# A nanobody interface with a bacterial PEGA domain-containing protein

The starting design is a 126-residue nanobody (VHH) that sits against strands and adjoining loops of a bacterial PEGA domain-containing protein, mainly through CDR3. All structures and binding outcomes here are computed, and none is measured.

Target sequence: MSGSYLSTSNPYFNDRYSFNTTISNLNSNYLPYGYGNGSITVWTNCGTDGNIKVYLNGTYIGKLTKYFINGIPNCGELGTLSVNKPEGIYKIEAKGNEYSWSGNIKISRDRCLIQGLQK

Starting design: QVQLQESGGGLVQAGGSLRLSCAASERTSRISLVGWFRQGPGKEREFAAAIILKSGKTYYADSVKGRFTISRDNDKNTVYLQMNSLKPDDTAVYYCAADIIDDDDAVRNPDFYDYWGQGTQVTVSS

The two are predicted to dock like this:
């Protein structure tokens, strides 16, 4: 079987809100001098807490201004927050108007982590 | 929801001063961060100054440090930008921006701010 298609768990999940974690293969043929880069696509089902600001290792990486209620979006889909990062363990934090999310995630070389922030 | 209105722009000679004001539309606003950004002719929008309302901590772009002062009036829910020793290069549309989340490292990033005014023109002559 070529490549990993899916993972539904994140061992670094914390107790505030559930994370949905799915891993998909990236086409790595054009990853440049990335030295083992992967990606993360962050999404939310929460449409009632304003824009959600997202942080990796304490650094603001962007915000979510759209939400999804009819399934998990694909890597890089419009309305998600998608970034490339070196493989490794990251602390993810996210802040809406009243809700927050936090946990640890693993970005894996040549894979896309699809990380949900669910209410 | 939150609406911001700038005022105080205008024409001034080099070396002069202006004070810009940014008023929020709602007295019970949960605004915790206010910033000023500016966009000169043919340039991208750039950071000028910011204040975290709870702590009073302020931030300035290097290009305005020592000349501009950001401050607040708690009673009027208003933030001011005092602009002294103005130069022709300060000519720009000045935008007030705000957010209900503060973050010391993100204050200079315009993408971080969710609320924006429509801008006020500042023109510094000669």
């Amino acid at each position: 079987m070529s490549g990993s298609y899916l993972s539904t768990s994140n061992p670094y999940f914390n107790d505030r809100y559930s994370f949905n974690t799915t891993i998909s293969n990236l086409n790595s043929n054009y990853l440049p001098y990335g030295y083992g880069n992967g990606s993360i696509t962050v999404w939310t089902n929460c449409g009632t807490d304003g824009n959600i600001k997202v942080y990796l290792n304490g650094t603001y990486i962007g915000k979510l201004t759209k939400y999804f209620i009819n399934g998990i979006p694909n890597c890089g889909e419009l309305g998600t927050l998608s970034v490339n990062k070196p493989e490794g363990i990251y602390k993810i934090e996210a802040k809406g108007n009243e809700y927050s999310w936090s946990g640890n995630i693993k970005i894996s070389r040549d894979r896309c982590l699809i990380q949900g922030l669910q209410k | 929801q939150v609406q911001l209105q700038e005022s105080g722009g205008g024409l001034v000679q080099a070396g002069g001063s202006l004070r810009l004001s940014c008023a929020a539309s709602e007295r019970t606003s949960r605004i915790s961060l206010v910033g000023w950004f500016r966009q000169g002719p043919g340039k991208e929008r750039e950071f000028a100054a910011a204040i975290i309302l709870k702590s009073g901590k302020t931030y300035y772009a290097d290009s305005v440090k020592g000349r501009f002062t950001i401050s607040r009036d708690n009673d009027k829910n208003t933030v001011y930008l005092q602009m002294n020793s103005l130069k022709p290069d300060d000519t720009a549309v000045y935008y007030c921006a705000a957010d209900i989340i503060d973050d010391d490292d993100a204050v200079r990033n315009p993408d971080f701010y969710d609320y924006w005014g429509q801008g006020t023109q500042v023109t510094v002559s000669s």

Numbering is sequential along each chain, not by antibody convention, and all replacements are in the binder. On the target strands, binder Asp99 forms a salt bridge with Lys53, and binder Asp114 pairs with Lys53 and Lys63. Binder Phe112 lies against target Lys53 and Tyr60. From CDR1, Arg30 reaches target Glu98 in a loop. Each trial is compared with the reference, the best design up to that point.

## CDR1 and the start of CDR3

Trial 1 combines Leu33→Gln in CDR1 with Ile100→Tyr in CDR3 and ranks lower. Neither residue at 33 makes a steady target contact, and tyrosine meets target Asn97 as isoleucine does. Arg30 loses its salt bridge to target Glu98, which may contribute.

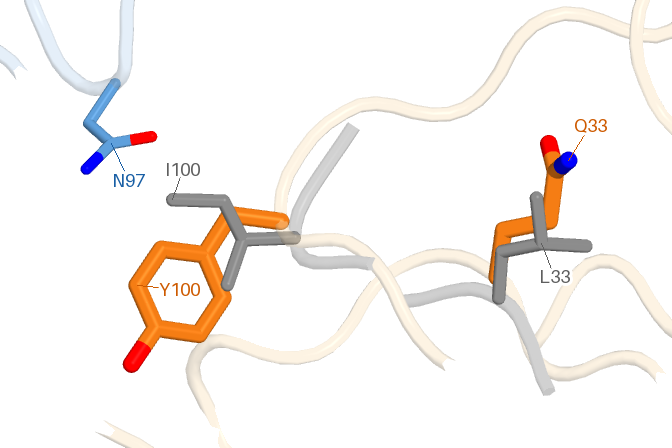
Ile100→Tyr and Leu33→Gln with target Asn97, showing old side chains in gray, new ones in orange and target residues in blue. Throughout, dashed lines are the polar contacts of just the one model drawn; the discussion ignores those that don't recur across predictions.

In trial 2, Ile101→Leu is predicted to strengthen binding. Isoleucine rests against target Lys95, while leucine also reaches Lys53. Nonpolar contact with the lysines' hydrocarbon stems may help in this setting. This variant becomes the reference.

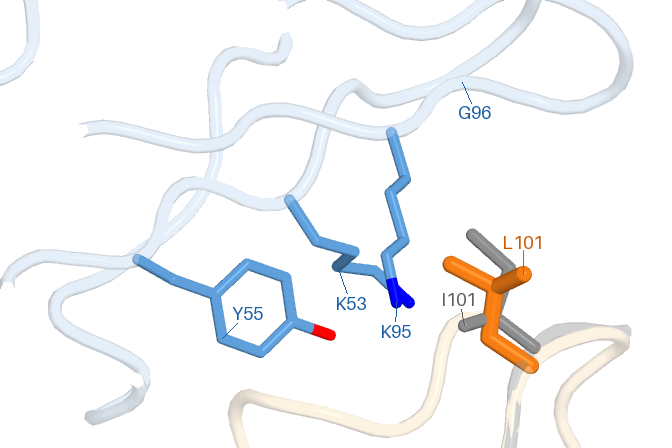
Ile101→Leu with target Lys53, Tyr55 and Lys95.

Trial 3 makes Asp99→Leu, Ile100→Leu, Asp103→Asn and Asn109→Asp, and predicted affinity is much lower. No reliable binding arrangement emerges. Leucine cannot reproduce the Asp99 salt bridge to target Lys53, a plausible cause that is not isolated here.

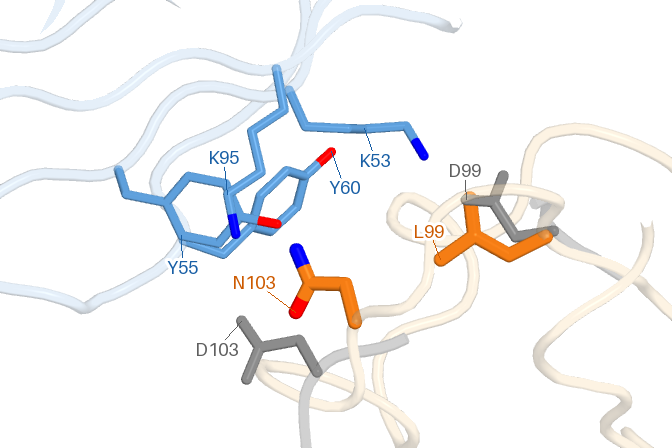
Asp103→Asn and Asp99→Leu, overlaid on the reference pose, with target Lys53, Tyr55 and Tyr60.

## CDR3 along the target strands

With Asp111→Glu alone, trial 4 ranks lower. Both acids hydrogen-bond to target Tyr60 and make a backbone hydrogen bond with Lys63, and the longer glutamate adds packing against that lysine. These contacts do not explain the decline.

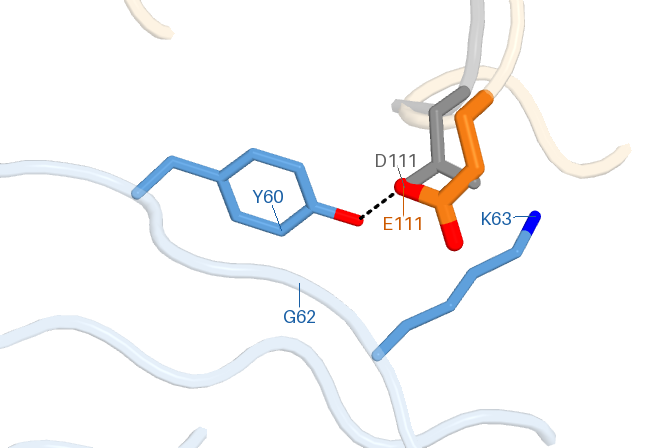
Asp111→Glu with target Tyr60 and Lys63.

Trial 5 pairs Asn109→Gln with Asp111→Val and is predicted to weaken binding greatly. The binder's placement becomes uncertain. Asn109 only grazes target Tyr60, whereas Asp111 hydrogen-bonds to it, so the nonpolar valine is the likelier cause, though unproven.

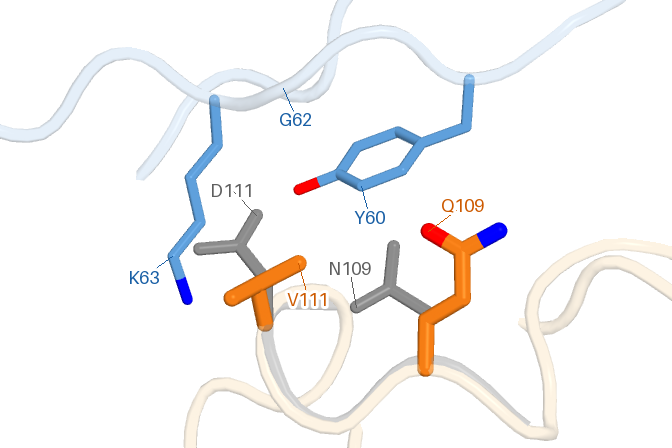
Asp111→Val and Asn109→Gln, overlaid on the reference pose, with target Tyr60 and Lys63.

Leu101→Ile, Asp111→Gln, Phe112→Tyr and Asp114→Tyr make up trial 6, which ranks far lower. The complex is not confidently modelled. Removing two acids near target Lys63 probably spoils the charge match, although the other replacements may also matter.

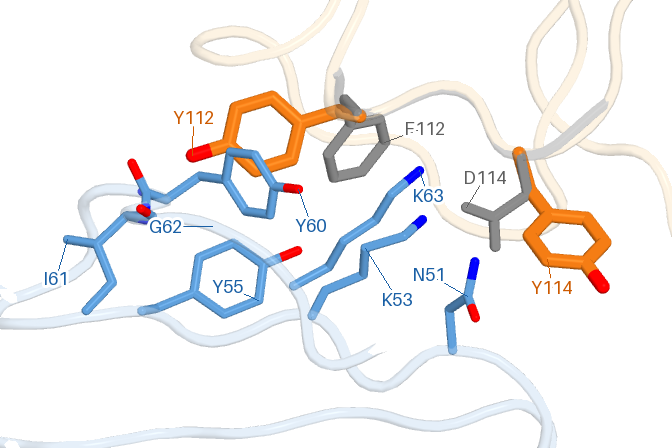
Asp114→Tyr and Phe112→Tyr, overlaid on the reference pose, with target Asn51, Lys53, Tyr60 and Lys63.

Trial 7 makes only Asp114→Gln, and predicted affinity is much lower. In the reference, aspartate packs against and hydrogen-bonds to target Asn51 while pairing with Lys53 and Lys63; the variant has no dependable pose. Glutamine can still hydrogen-bond but is longer and neutral, suggesting that this site favors a compact negative charge.

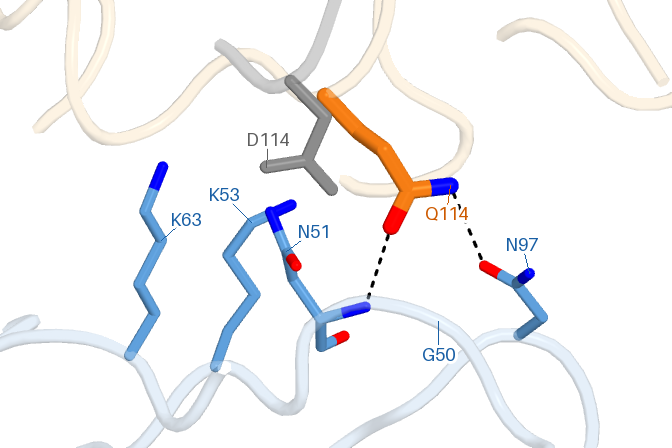
Asp114→Gln with target Asn51, Lys53 and Lys63.

## The target loop and neighboring strands

Trial 8 introduces Arg30→Trp, Asp99→Asn, Ile100→Ser and Phe112→Tyr and ranks far lower. Its pose is unresolved. The charges that pair with target Glu98 and, from position 99, Lys53 are gone, and serine offers target Asn97 less surface. These effects cannot be separated.

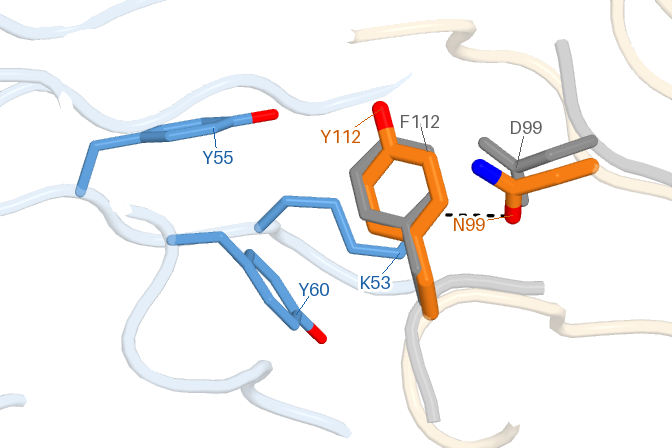
Phe112→Tyr and Asp99→Asn with target Lys53, Tyr55 and Tyr60.

In trial 9, Arg30→Glu, Asp99→Leu, Leu101→Asp and Asn109→Gln are predicted to weaken binding sharply. No convincing complex results. Glu30 could repel target Glu98, the former partner of arginine, while Leu99 offers target Lys53 no countercharge.

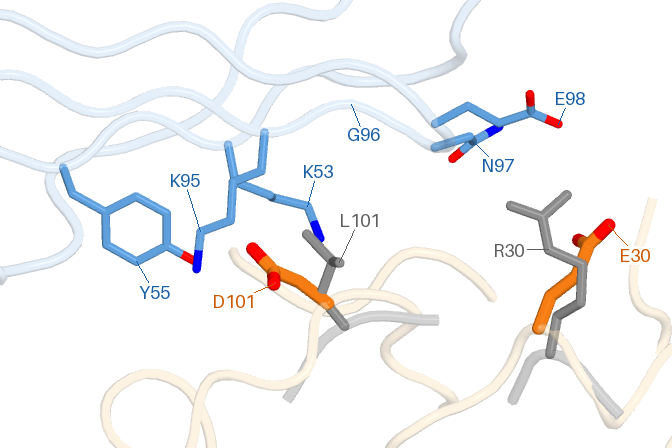
Leu101→Asp and Arg30→Glu, overlaid on the reference pose, with target Lys53, Lys95 and Glu98.

Trial 10 carries Arg30→Ser, Asp99→Tyr, Ala106→Trp and Asp111→Tyr, and predicted affinity is far lower. The binder cannot be placed with confidence. Two salt-bridging side chains disappear, and large rings at 106 and 111 may crowd target Tyr60.

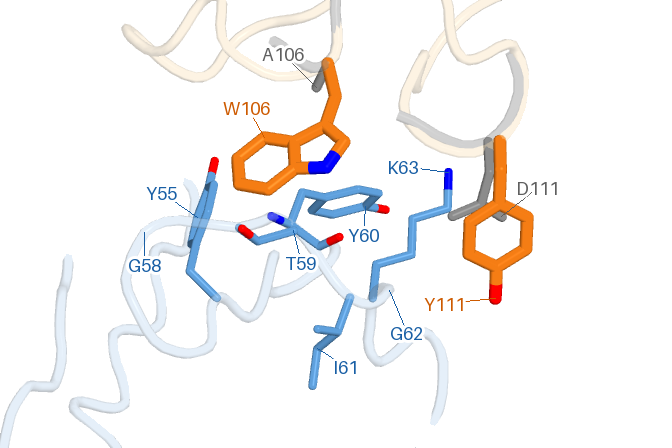
Ala106→Trp and Asp111→Tyr, overlaid on the reference pose, with target Tyr55, Tyr60 and Lys63.

Trial 11 joins Leu53→Trp in the binder's CDR2 with Ile100→Leu, Leu101→Ile and Asp102→Leu, and ranks lower. Binder positions 53 and 102 have no steady target contact before or after, and Ile101 here retains both lysine contacts. Leu100 only brushes target Asn97, and Ala106 no longer rests on target Tyr60. That lost packing may outweigh a hydrogen bond gained between Asp103 and target Tyr55.

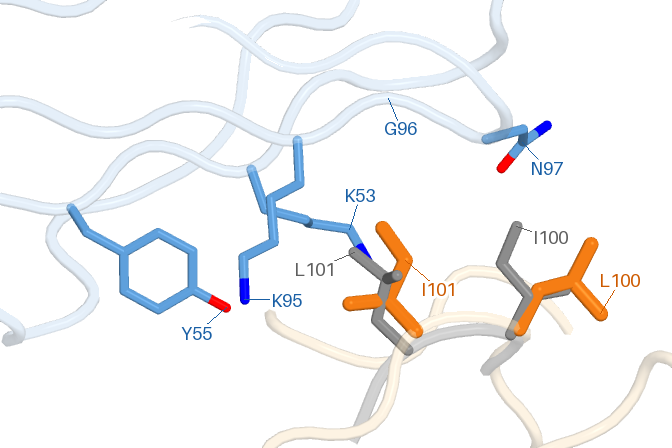
Leu101→Ile and Ile100→Leu with target Lys53, Lys95 and Asn97.

Ile100→Tyr by itself, in trial 12, is predicted to weaken binding. Either side chain lies against target Asn97, so the contacts offer no clear reason.

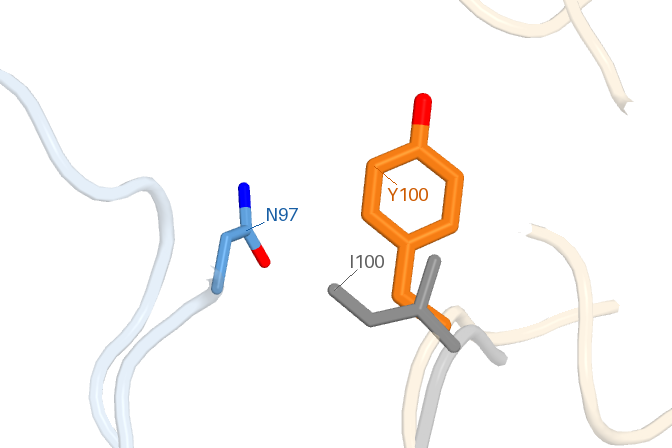
Ile100→Tyr with target Asn97.

## The aromatic residues of CDR3

Trial 13 combines Phe112→Leu with Tyr113→Phe and ranks far lower. Leu112 keeps the backbone hydrogen bond to target Lys53 and the packing against Tyr60, but stops packing against the lysine. Position 113 remains marginal to target Lys63. Elsewhere, Asp103 gains a hydrogen bond to target Tyr55 and Arg30 loses its salt bridge. The missing ring at 112 and the lost bridge may both contribute.

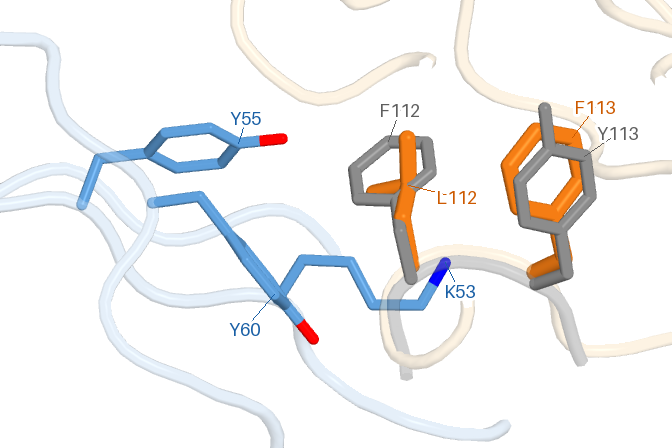
Phe112→Leu and Tyr113→Phe with target Lys53, Tyr55 and Tyr60.

For trial 14, with Asp99→Pro, Leu101→Phe, Asp103→Tyr and Phe112→Tyr, predicted affinity is much lower. No trustworthy pose is found. Proline removes an acid beside target Lys53 and may distort CDR3, while three larger side chains could crowd the interface.

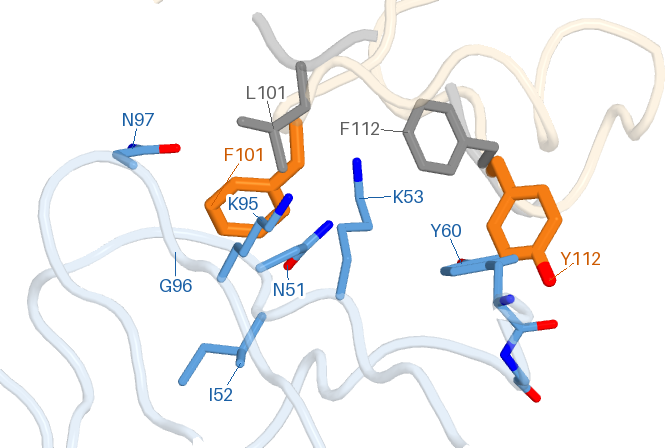
Phe112→Tyr and Leu101→Phe, overlaid on the reference pose, with target Lys53, Tyr60 and Lys95.

Trial 15 makes Ile100→Ser, Asn109→Asp, Phe112→Leu and Asp114→Gly and is predicted to weaken binding greatly. The binding geometry is uncertain, plausibly because target Lys53 loses both an aromatic neighbor and an acidic partner.

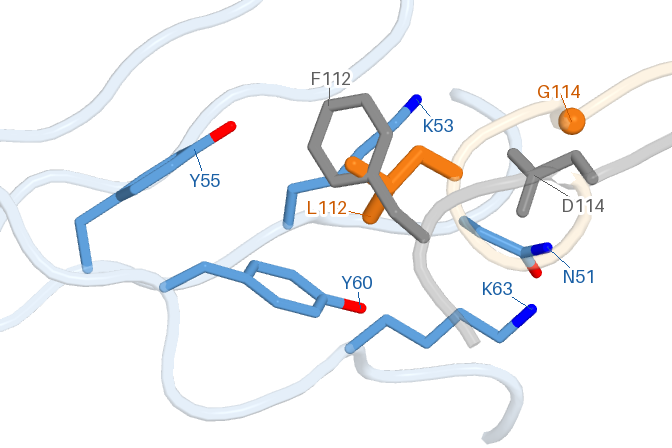
Phe112→Leu and Asp114→Gly with target Asn51, Lys53, Tyr60 and Lys63.

## Both arms of CDR3

Trial 16 brings together Ile100→Tyr, Leu101→Thr, Ala106→Gln and Asp111→Glu, and ranks higher. Tyr100 and Gln106 preserve packing against target Asn97 and Tyr60, respectively, while the smaller Thr101 only skims target Lys53, Tyr55 and Lys95. Glu111 keeps its hydrogen bonds and adds packing against target Lys63. Binder Asp103 and Tyr115 gain hydrogen bonds to target Tyr55 and Asn97, respectively, which may underlie the improvement. Tyr100 and Glu111 each rank lower alone, so their effects may depend on neighboring residues or be outweighed here. All four replacements enter the reference.

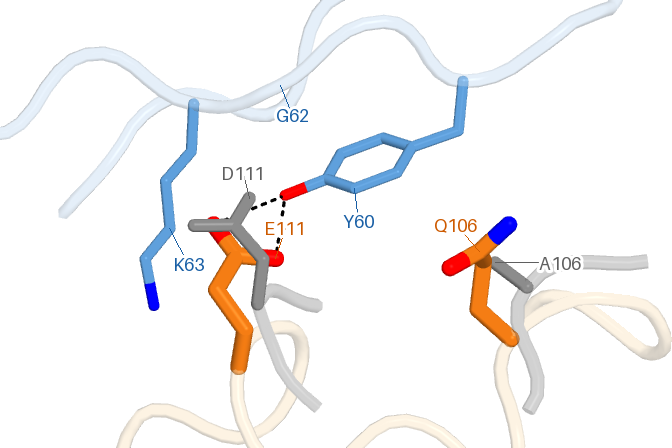
Asp111→Glu and Ala106→Gln with target Tyr60 and Lys63.

With Asp102→Ala and Tyr113→Phe in trial 17, predicted affinity is higher. Position 102 gives up a faint contact with target Tyr55, and position 113 still only grazes target Lys63. The contacts do not account for the gain, though shedding little-used polar groups might help. Both replacements are carried forward.

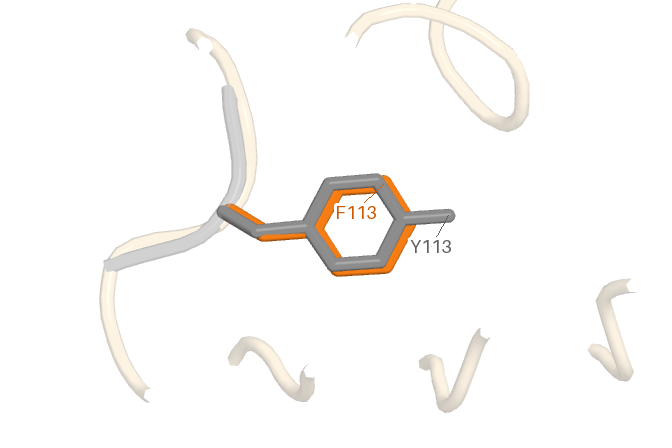
Tyr113→Phe, with no target residue close enough to be drawn.

Trial 18 pairs Phe112→Gly with Asp114→Ile and ranks far lower. No well-defined complex is predicted. Glycine has no ring to set against target Lys53 and Tyr60, and isoleucine cannot form salt bridges, so both losses probably matter.

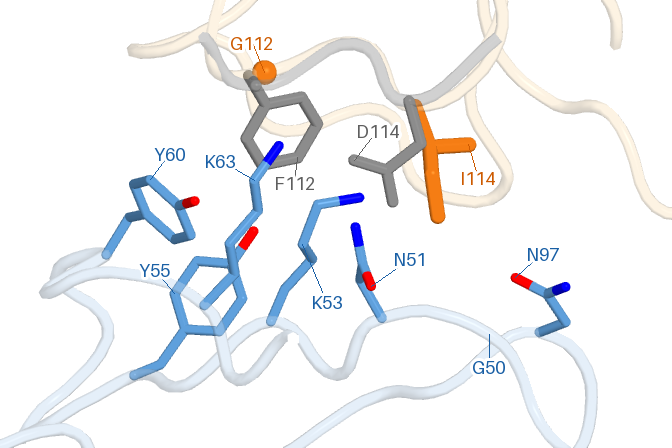
Asp114→Ile and Phe112→Gly, overlaid on the reference pose, with target Asn51, Lys53, Tyr60 and Lys63.

## The whole interface

The best design comes from trial 17 and ranks far higher than the start. It carries Ile100→Tyr, Ile101→Thr, Asp102→Ala, Ala106→Gln, Asp111→Glu and Tyr113→Phe, and its interface is confidently predicted.

Final design: QVQLQESGGGLVQAGGSLRLSCAASERTSRISLVGWFRQGPGKEREFAAAIILKSGKTYYADSVKGRFTISRDNDKNTVYLQMNSLKPDDTAVYYCAADYTADDDQVRNPEFFDYWGQGTQVTVSS

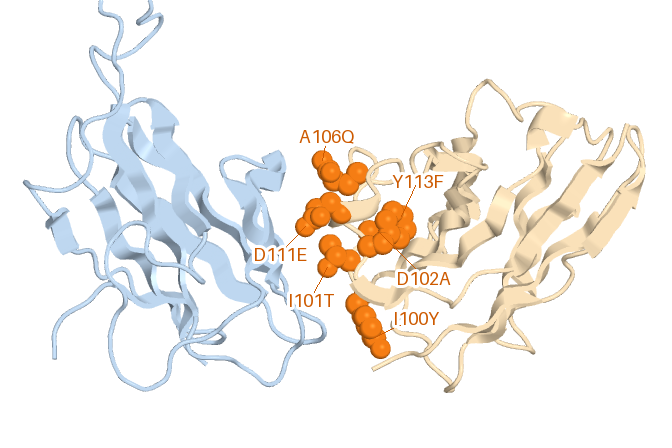
The final complex, with the target pale blue, the binder pale orange and side chains that differ from the start as orange spheres.

The predictions favor a binder that meets target Lys53 and Lys63 with acids. Asp114 has the clearest support, since replacing it alone sharply lowers predicted affinity. In the final design, Asp99 also pairs with target Lys53 and Glu111 with target Lys63. Phenylalanine is favored at 112, against target Lys53 and Tyr60, and arginine at 30, opposite target Glu98, although the evidence for positions 30, 99 and 112 comes from combined replacements.

Around this core, the modelled interface uses hydrogen bonds from Asp103 to target Tyr55 and from Gln1 and Tyr115 to target Asn97. Binder positions 100, 101 and 106 accept polar side chains in combination, while 102 and 113 accept less polar ones together. The predictions argue against neutralizing the lysine-facing acids, removing the ring at 112, or crowding the strand contacts with several bulky residues at once.